The target was a bacterial DUF7832 domain-containing protein.

Target sequence: MAIDRIDWHSGAENFPADLPLEAGGTHIGMFIAWVINNNLEGVLHQTDSPESVGKVKSRQMTGTEFLIKECDEKFWEDDLNPEGFEFAKHYYESNAYYGDYEAALVTTEPTLYHVQDTWENYNKLSPYIDFAFKKWRKAKSKRWWQFW

Starting minibinder sequence: SSLSASELLPIIRRLKEEVVEEIQEAMSYTVGTLAALAEAAESAGGGEEKEALEEAREEVQRSSHEVIFTLLDIKAQLTALEQEAEAEIAAENQ

A model of the two together, with the target as the first chain:
């Protein structure tokens, strides 16, 4: 089951005609970069794409480039480990991620698709994702403890 | 003939608040609909029925992405207008 896909955006009515189709994947790629930097990628990438995983961690490859090269432009459940997928269901599939993406980046860009695929922009975004992940993890841990 | 920045600002802020409410409602609808479709797919006898429900779930995800990005772009435009009005008021009060 796909979580998101580039062609869901590049084929959408609201996609700017002046942008390359790959611009539909920038927000997806930045989340994937965060996933890899936090060791939440699926075992498939650890076994079949370890060189590309390493390039994302060393900032030699963006998460969008990883999405295109290793994920066939589709962000799937199997791209995440179990904890990563549970977080993505909470944060990404609920569209809460899109709200943080706008809050972190929109002040410098005309539309969300115009956000440039840069590590500078990733650095603006990643603290929002960090905060959401820590909050989610803490809430999950409390529920476990409360059943004791 | 046209509205001043002081007159426009509360209108812009009201419109922005309404768009934020629409975003929240769209997100809530999406979460509820995806959960209902996932439960129905899990309860299905399998085969074609389950596959059709999973396809419907993907279509809800696809369409919700389009709606939310559109609403967020509108919110960003209203934020830019709000900032322009605030700057004009500040310049008048220098």
């Amino acid at each position: 089951m796909a979580i998101d896909r580039i062609d869901w955006h590049s084929g959408a009515e609201n996609f700017p005609a002046d942008l390359p189709l790959e611009a539909g994947g920038t927000h997806i790629g930045m989340f994937i970069a965060w996933v890899i930097n936090n060791n939440l990628e699926g075992v498939l990438h650890q076994t079949d794409s370890p060189e590309s995983v390493g390039k994302v961690k060393s900032r030699q490859m963006t998460g969008t480039e990883f999405l295109i090269k290793e994920c066939d432009e589709k962000f799937w459940e199997d791209d995440l480990n179990p904890e990563g997928f549970e977080f993505a269901k909470h944060y990404y599939e609920s569209n809460a991620y899109y709200g943080d993406y706008e809050a972190a980046l929109v002040t410098t860009e005309p539309t969300l698709y115009h956000v440039q695929d840069t590590w500078e922009n990733y650095n603006k975004l990643s603290p929002y994702i960090d905060f959401a992940f820590k909050k989610w993890r803490k809430a999950k841990s409390k529920r476990w403890w409360q059943f004791w | 003939s046209s509205l001043s920045a002081s007159e426009l600002l509360p209108i812009i802020r009201r419109l922005k608040e309404e768009v934020v409410e629409e975003i929240q409602e769209a997100m809530s609808y999406t979460v509820g609909t995806l959960a209902a479709l996932a439960e129905a797919a899990e309860s299905a006898g399998g085969g074609e029925e389950k596959e059709a429900l999973e396809e419907a779930r993907e279509e809800v995800q696809r369409s919700s992405h389009e709606v939310i990005f559109t609403l967020l772009d509108i919110k960003a435009q209203l934020t830019a207008l709000e900032q322009e009005a605030e700057a004009e008021i500040a310049a008048e009060n220098q």

All complexes were modeled, and the binding outcomes drawn from them were predictions rather than measurements.

The first trial, F69V in the binder's second helix, gave stronger predicted binding than the starting design. Phe69 had rested against target His27, Tyr98, Leu112 and Tyr113, and valine kept all but His27. A few contacts elsewhere also disappeared, so added interactions did not explain the gain, although a compact nonpolar side chain may have fitted this largely aromatic patch more easily. The variant became the reference, the best design so far and the basis for subsequent mutations.

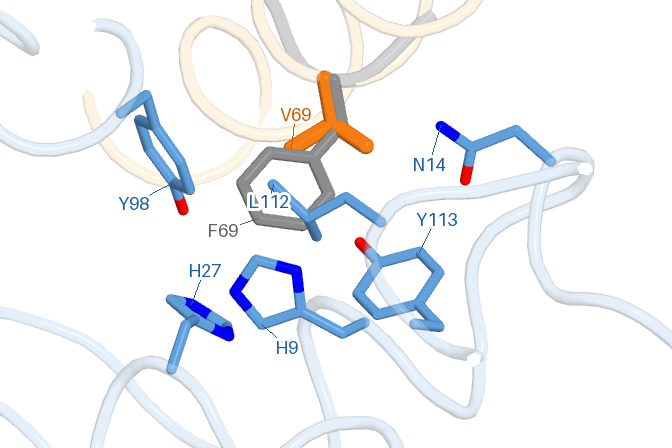
F69V beside target His27, Tyr98, Leu112 and Tyr113, with the old side chain in gray, the new one in orange and target residues in blue. Only one of the repeated predictions is pictured each time, with dashes for its possible hydrogen bonds; the text goes by what most predictions agree on, which may be fewer bonds.

K75R, farther along the same helix, left predicted binding about the same and was not retained. Arginine reproduced the lysine's salt bridge to target Glu102, suggesting that either positive side chain served. Binder Asp73 lost its hydrogen bond to the backbone of target Leu112 at no evident cost.

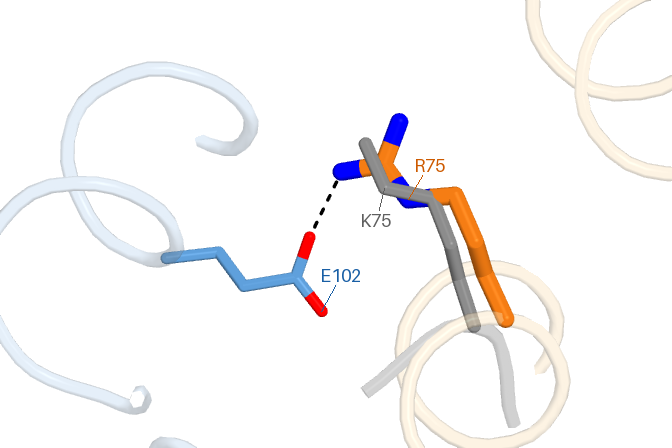
K75R and target Glu102.

With V31Q+T70A, one mutation in each of the first two helices, predicted binding was weaker. Gln31 lay against target Ser94 as valine had, but Ala70 lacked the hydroxyl of threonine, and the hydrogen bond to target Asn14 gave way to a marginal contact. Binder Leu34 gained contact with target Glu93, while binder Asp73 again lost its hydrogen bond. The missing Asn14 bond was a plausible cause, but the mutations were not tested separately, and both were dropped.

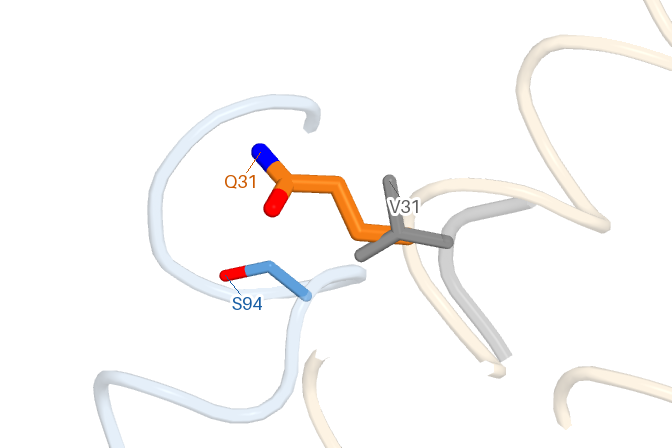
V31Q next to target Ser94.

Q61R, in the second helix, weakened predicted binding and was set aside. Gln61 had packed against target Trp8 and hydrogen-bonded to target Glu93 and the Ala2 backbone. Arginine kept the Trp8 and Ala2 interactions and formed salt bridges with target Glu77 and Glu93, so its contacts did not explain the decline. Accommodating a longer, charged side chain may have cost more than the ion pairs returned.

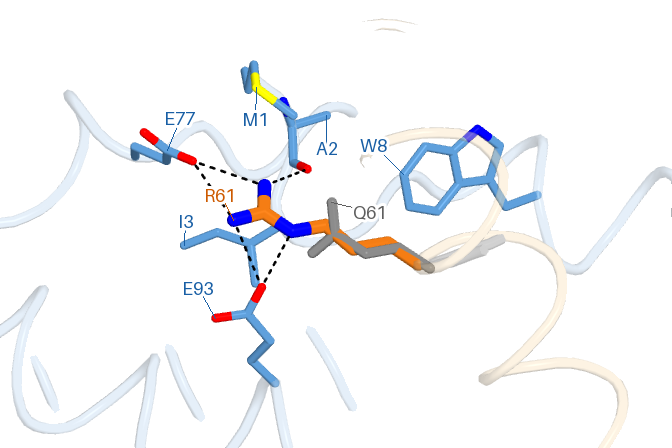
Q61R among target Ala2, Trp8, Glu77 and Glu93.

Predicted binding was essentially unchanged by E66Q, also in the second helix. Glu66 had touched target Ala12 and bonded through its backbone to target Asn14. Glutamine stayed against Ala12 and hydrogen-bonded to the backbone of target Trp8 instead, apparently an even exchange. The reference kept Glu66.

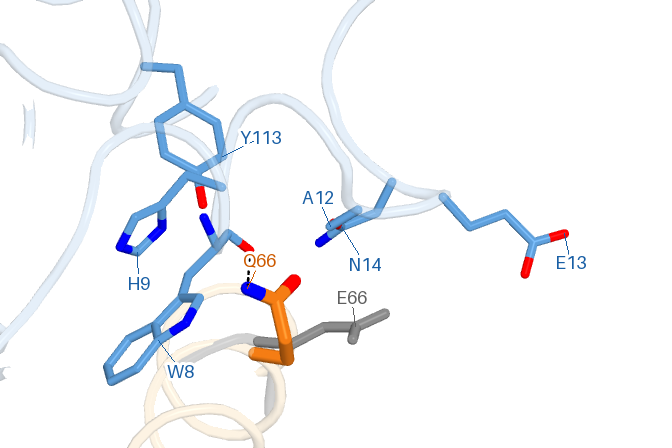
E66Q near target Trp8, Ala12 and Asn14.

At the neighboring position, H65K made predicted binding far weaker. His65 had nestled among target Asp4, Trp8, His9, Tyr92 and Tyr98, hydrogen-bonding to Tyr98 and the backbone of target Ile3. The lysine variant could not be placed reliably on the target, so its contacts were unknown. A flexible, charged chain was probably a poor substitute for a flat ring in these aromatic surroundings, and histidine stayed.

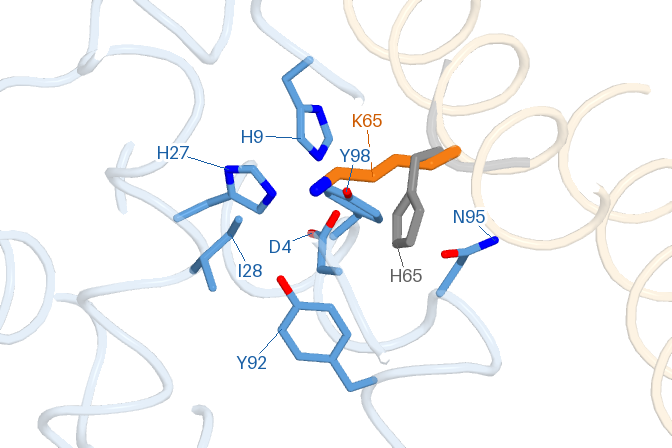
H65K laid onto the reference pose, with target Asp4, His9, Tyr92 and Tyr98.

The next trial, A38E+A76R, strengthened predicted binding. In the first helix, Ala38 had made no consistent contact, whereas Glu38 formed a salt bridge with target Lys89. In the second, Ala76 had only grazed target Glu102. Arg76 formed a salt bridge with that residue, lay against target Val106 and Thr111, and hydrogen-bonded to the backbones of target Glu109 and Pro110.

Elsewhere, binder Ser64 gained a hydrogen bond to target Asn95, while binder Lys75 lost its salt bridge and binder Asp73 its bond to target Leu112. The longer side chains probably helped by reaching complementary charges that alanine could not, although neither mutation could be credited alone. Both entered the reference.

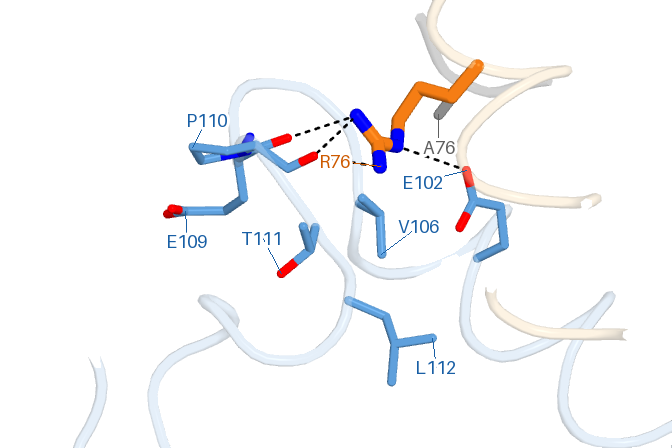
A76R with target Glu102, Val106, Glu109, Pro110 and Thr111.

R57K+E66Q, both in the second helix, made no appreciable difference to predicted binding. Arg57 had contacted target Met1 and formed a salt bridge with target Glu93, whereas Lys57 found no lasting partner. Gln66 again bonded to the backbone of target Trp8, this time giving up both target Ala12 and Asn14. The Arg57 salt bridge thus appeared dispensable in this combination, and the reference stood.

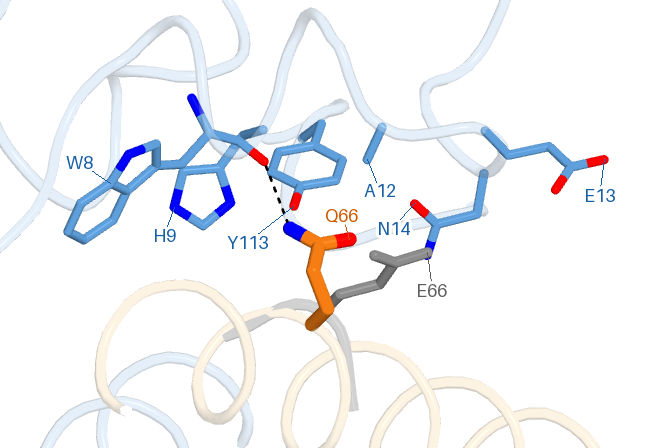
E66Q alongside target Trp8, His9, Ala12 and Asn14.

Predicted binding was much weaker for Q61Y+R62E, an adjacent pair in the second helix. Both original residues had leaned on target Trp8, and Gln61 had hydrogen-bonded to target Glu93 and, in this reference, the Ile3 backbone. No dependable model of the new complex emerged. Either a bulky ring at position 61 or charge reversal at position 62 could have been responsible, and the pair was discarded.

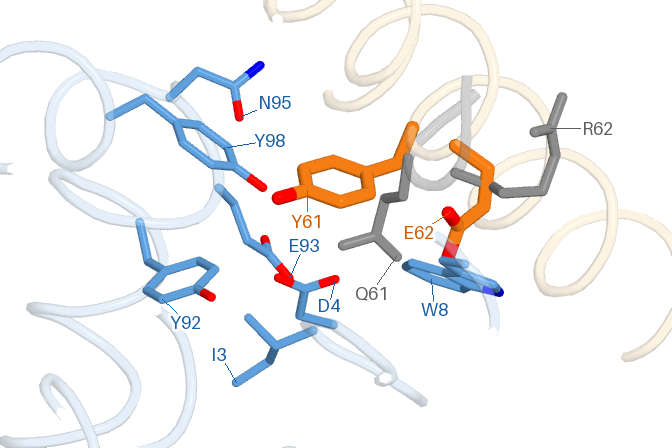
Q61Y+R62E superimposed on the reference pose, near target Ile3, Trp8 and Glu93.

H65E greatly weakened predicted binding and was rejected. The binder's placement became uncertain, leaving no contacts to compare with those of histidine around target Trp8, His9 and Tyr98. A carboxylate may have been repelled by target Asp4, but the similar result with lysine suggested a broader penalty for exchanging the ring for a charged chain.

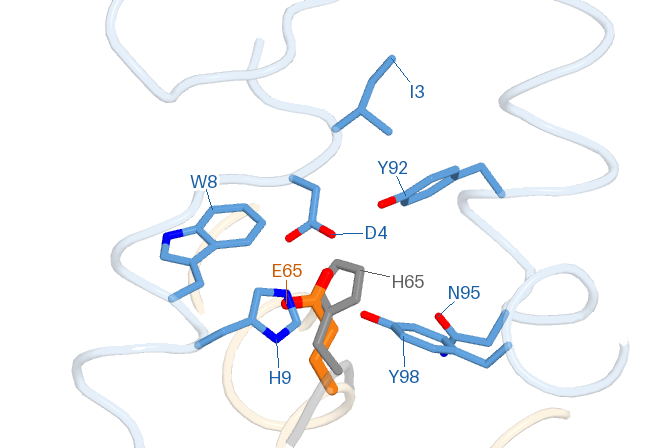
H65E laid onto the reference pose, among target Asp4, Trp8, His9 and Tyr98.

L34S+E58K produced far weaker predicted binding. Leu34, in the first helix, had only brushed target Glu93, while Glu58, in the second, had packed against target Trp8 and formed a salt bridge with target Arg5. The variant had no well-defined bound position. Lysine may have repelled Arg5, and serine may have disturbed the binder's own helix or packing, but their effects could not be separated. Neither was kept.

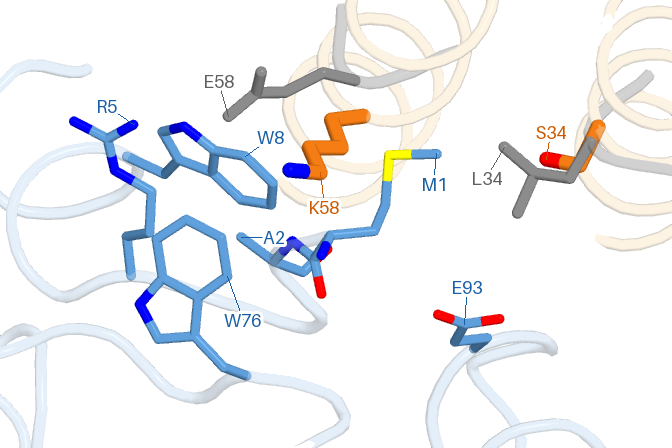
L34S+E58K overlaid on the reference pose, with target Arg5, Trp8 and Glu93.

For H65R, predicted binding was weaker than for the reference, which was retained. Arginine preserved the bond to the target Ile3 backbone and added a salt bridge to target Asp4 and a hydrogen bond to target Asn95. However, it lost histidine's contact with target Trp8 and hydrogen bond to target Tyr98, and binder Gln61 let go of Ile3. The flat guanidinium group may have partly imitated a ring, which would account for a milder penalty than with lysine or glutamate.

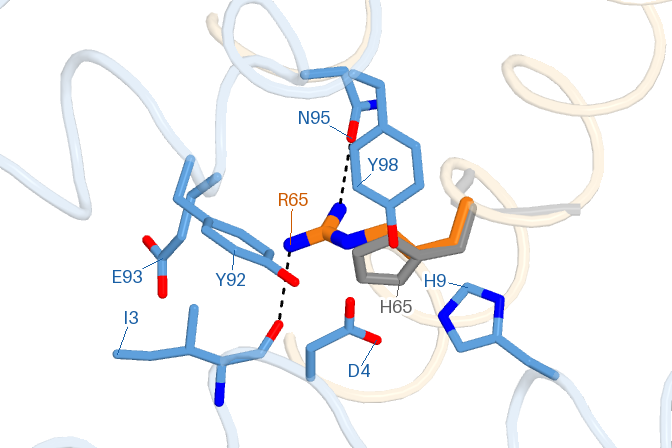
H65R with target Ile3, Asp4, Asn95 and Tyr98.

Q61F sharply weakened predicted binding and was not carried forward. Phenylalanine had no polar side-chain group to take over glutamine's hydrogen bonding to target Ile3 and Glu93, and the complex could not be modeled with confidence. Together with the arginine and tyrosine variants, this suggested that position 61 suited a modestly sized, neutral polar residue.

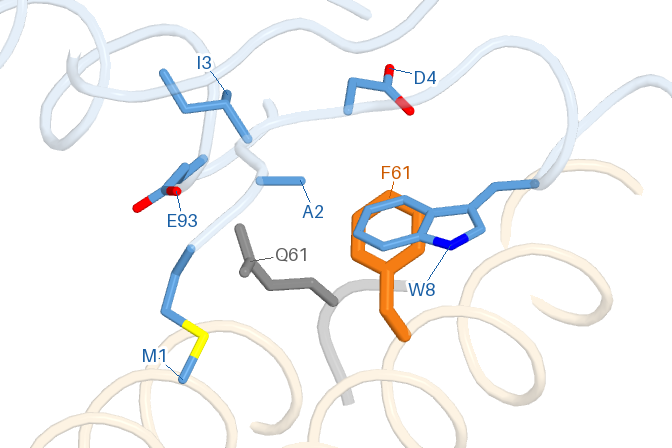
Q61F placed on the reference pose, beside target Ile3, Trp8 and Glu93.

Predicted binding became stronger with H65Y, which joined the reference. Tyrosine kept histidine's hydrogen bond to the target Ile3 backbone and its packing against target Asp4, Trp8, His9 and Tyr98, and it also reached target Tyr92 and Asn95. The hydrogen bond to Tyr98 disappeared, as did the earlier bonds from binder Gln61 to target Ile3 and Glu93 and from binder Arg76 to target Glu109. A larger, uncharged ring probably filled the aromatic site well enough to outweigh these losses.

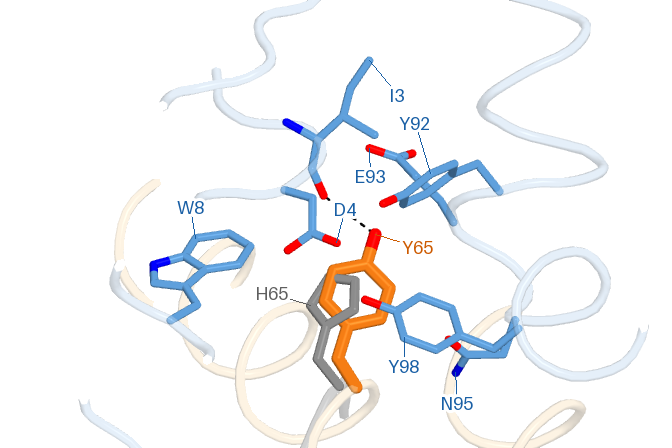
H65Y among target Ile3, Asp4, Trp8, Tyr92, Asn95 and Tyr98.

V69Q led to far weaker predicted binding, so valine remained. In the reference, Val69 lay against target Tyr98 and Tyr113. Glutamine kept both, touched target Leu112 and hydrogen-bonded to Tyr113, so the contacts alone did not explain the loss. Removing water from a polar amide in this hydrophobic patch may have cost more than the new bond repaid.

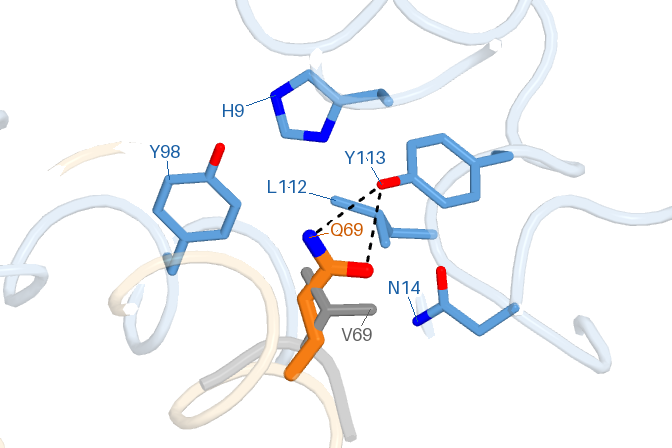
V69Q beside target Tyr98, Leu112 and Tyr113.

The best design overall carried A38E+H65Y+F69V+A76R. Its predicted binding was far stronger than that of the starting design, and its interface was modeled with confidence.

Final sequence: SSLSASELLPIIRRLKEEVVEEIQEAMSYTVGTLAALEEAAESAGGGEEKEALEEAREEVQRSSYEVIVTLLDIKRQLTALEQEAEAEIAAENQ

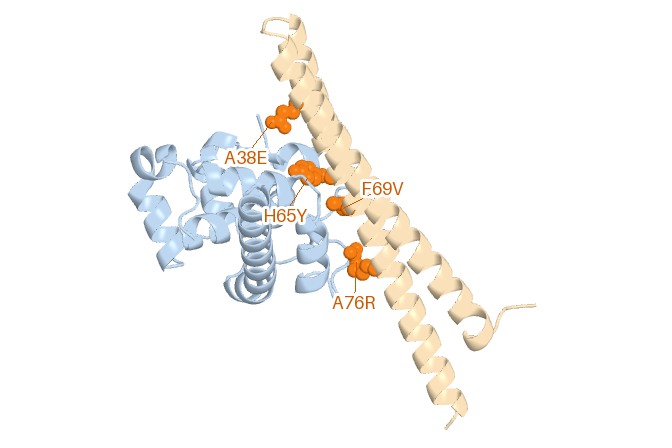
The whole final complex, with the target in pale blue, the binder in pale orange and side chains that differ from the start as orange spheres.

Overall, the predictions favored an interface carried mainly by the binder's second helix. Position 65 called for an uncharged aromatic ring, preferably tyrosine, among target Trp8, His9, Tyr92 and Tyr98. Position 69 suited a small nonpolar residue such as valine against target Tyr98 and Tyr113, and position 61 a neutral glutamine beside target Trp8 and Glu93. Around this center, binder Glu38 and Arg76 were favored as a pair, opposite target Lys89 and Glu102, while the conservative mutations tried at binder positions 57, 66 and 75 mattered little.

The binder changes to avoid were charged chains at position 65, arginine or aromatic rings at 61, a polar amide or bulky ring at 69, and the combinations L34S+E58K and V31Q+T70A. At the center of this site, a side chain's shape and polarity appeared to matter more for predicted binding than an extra hydrogen bond or salt bridge.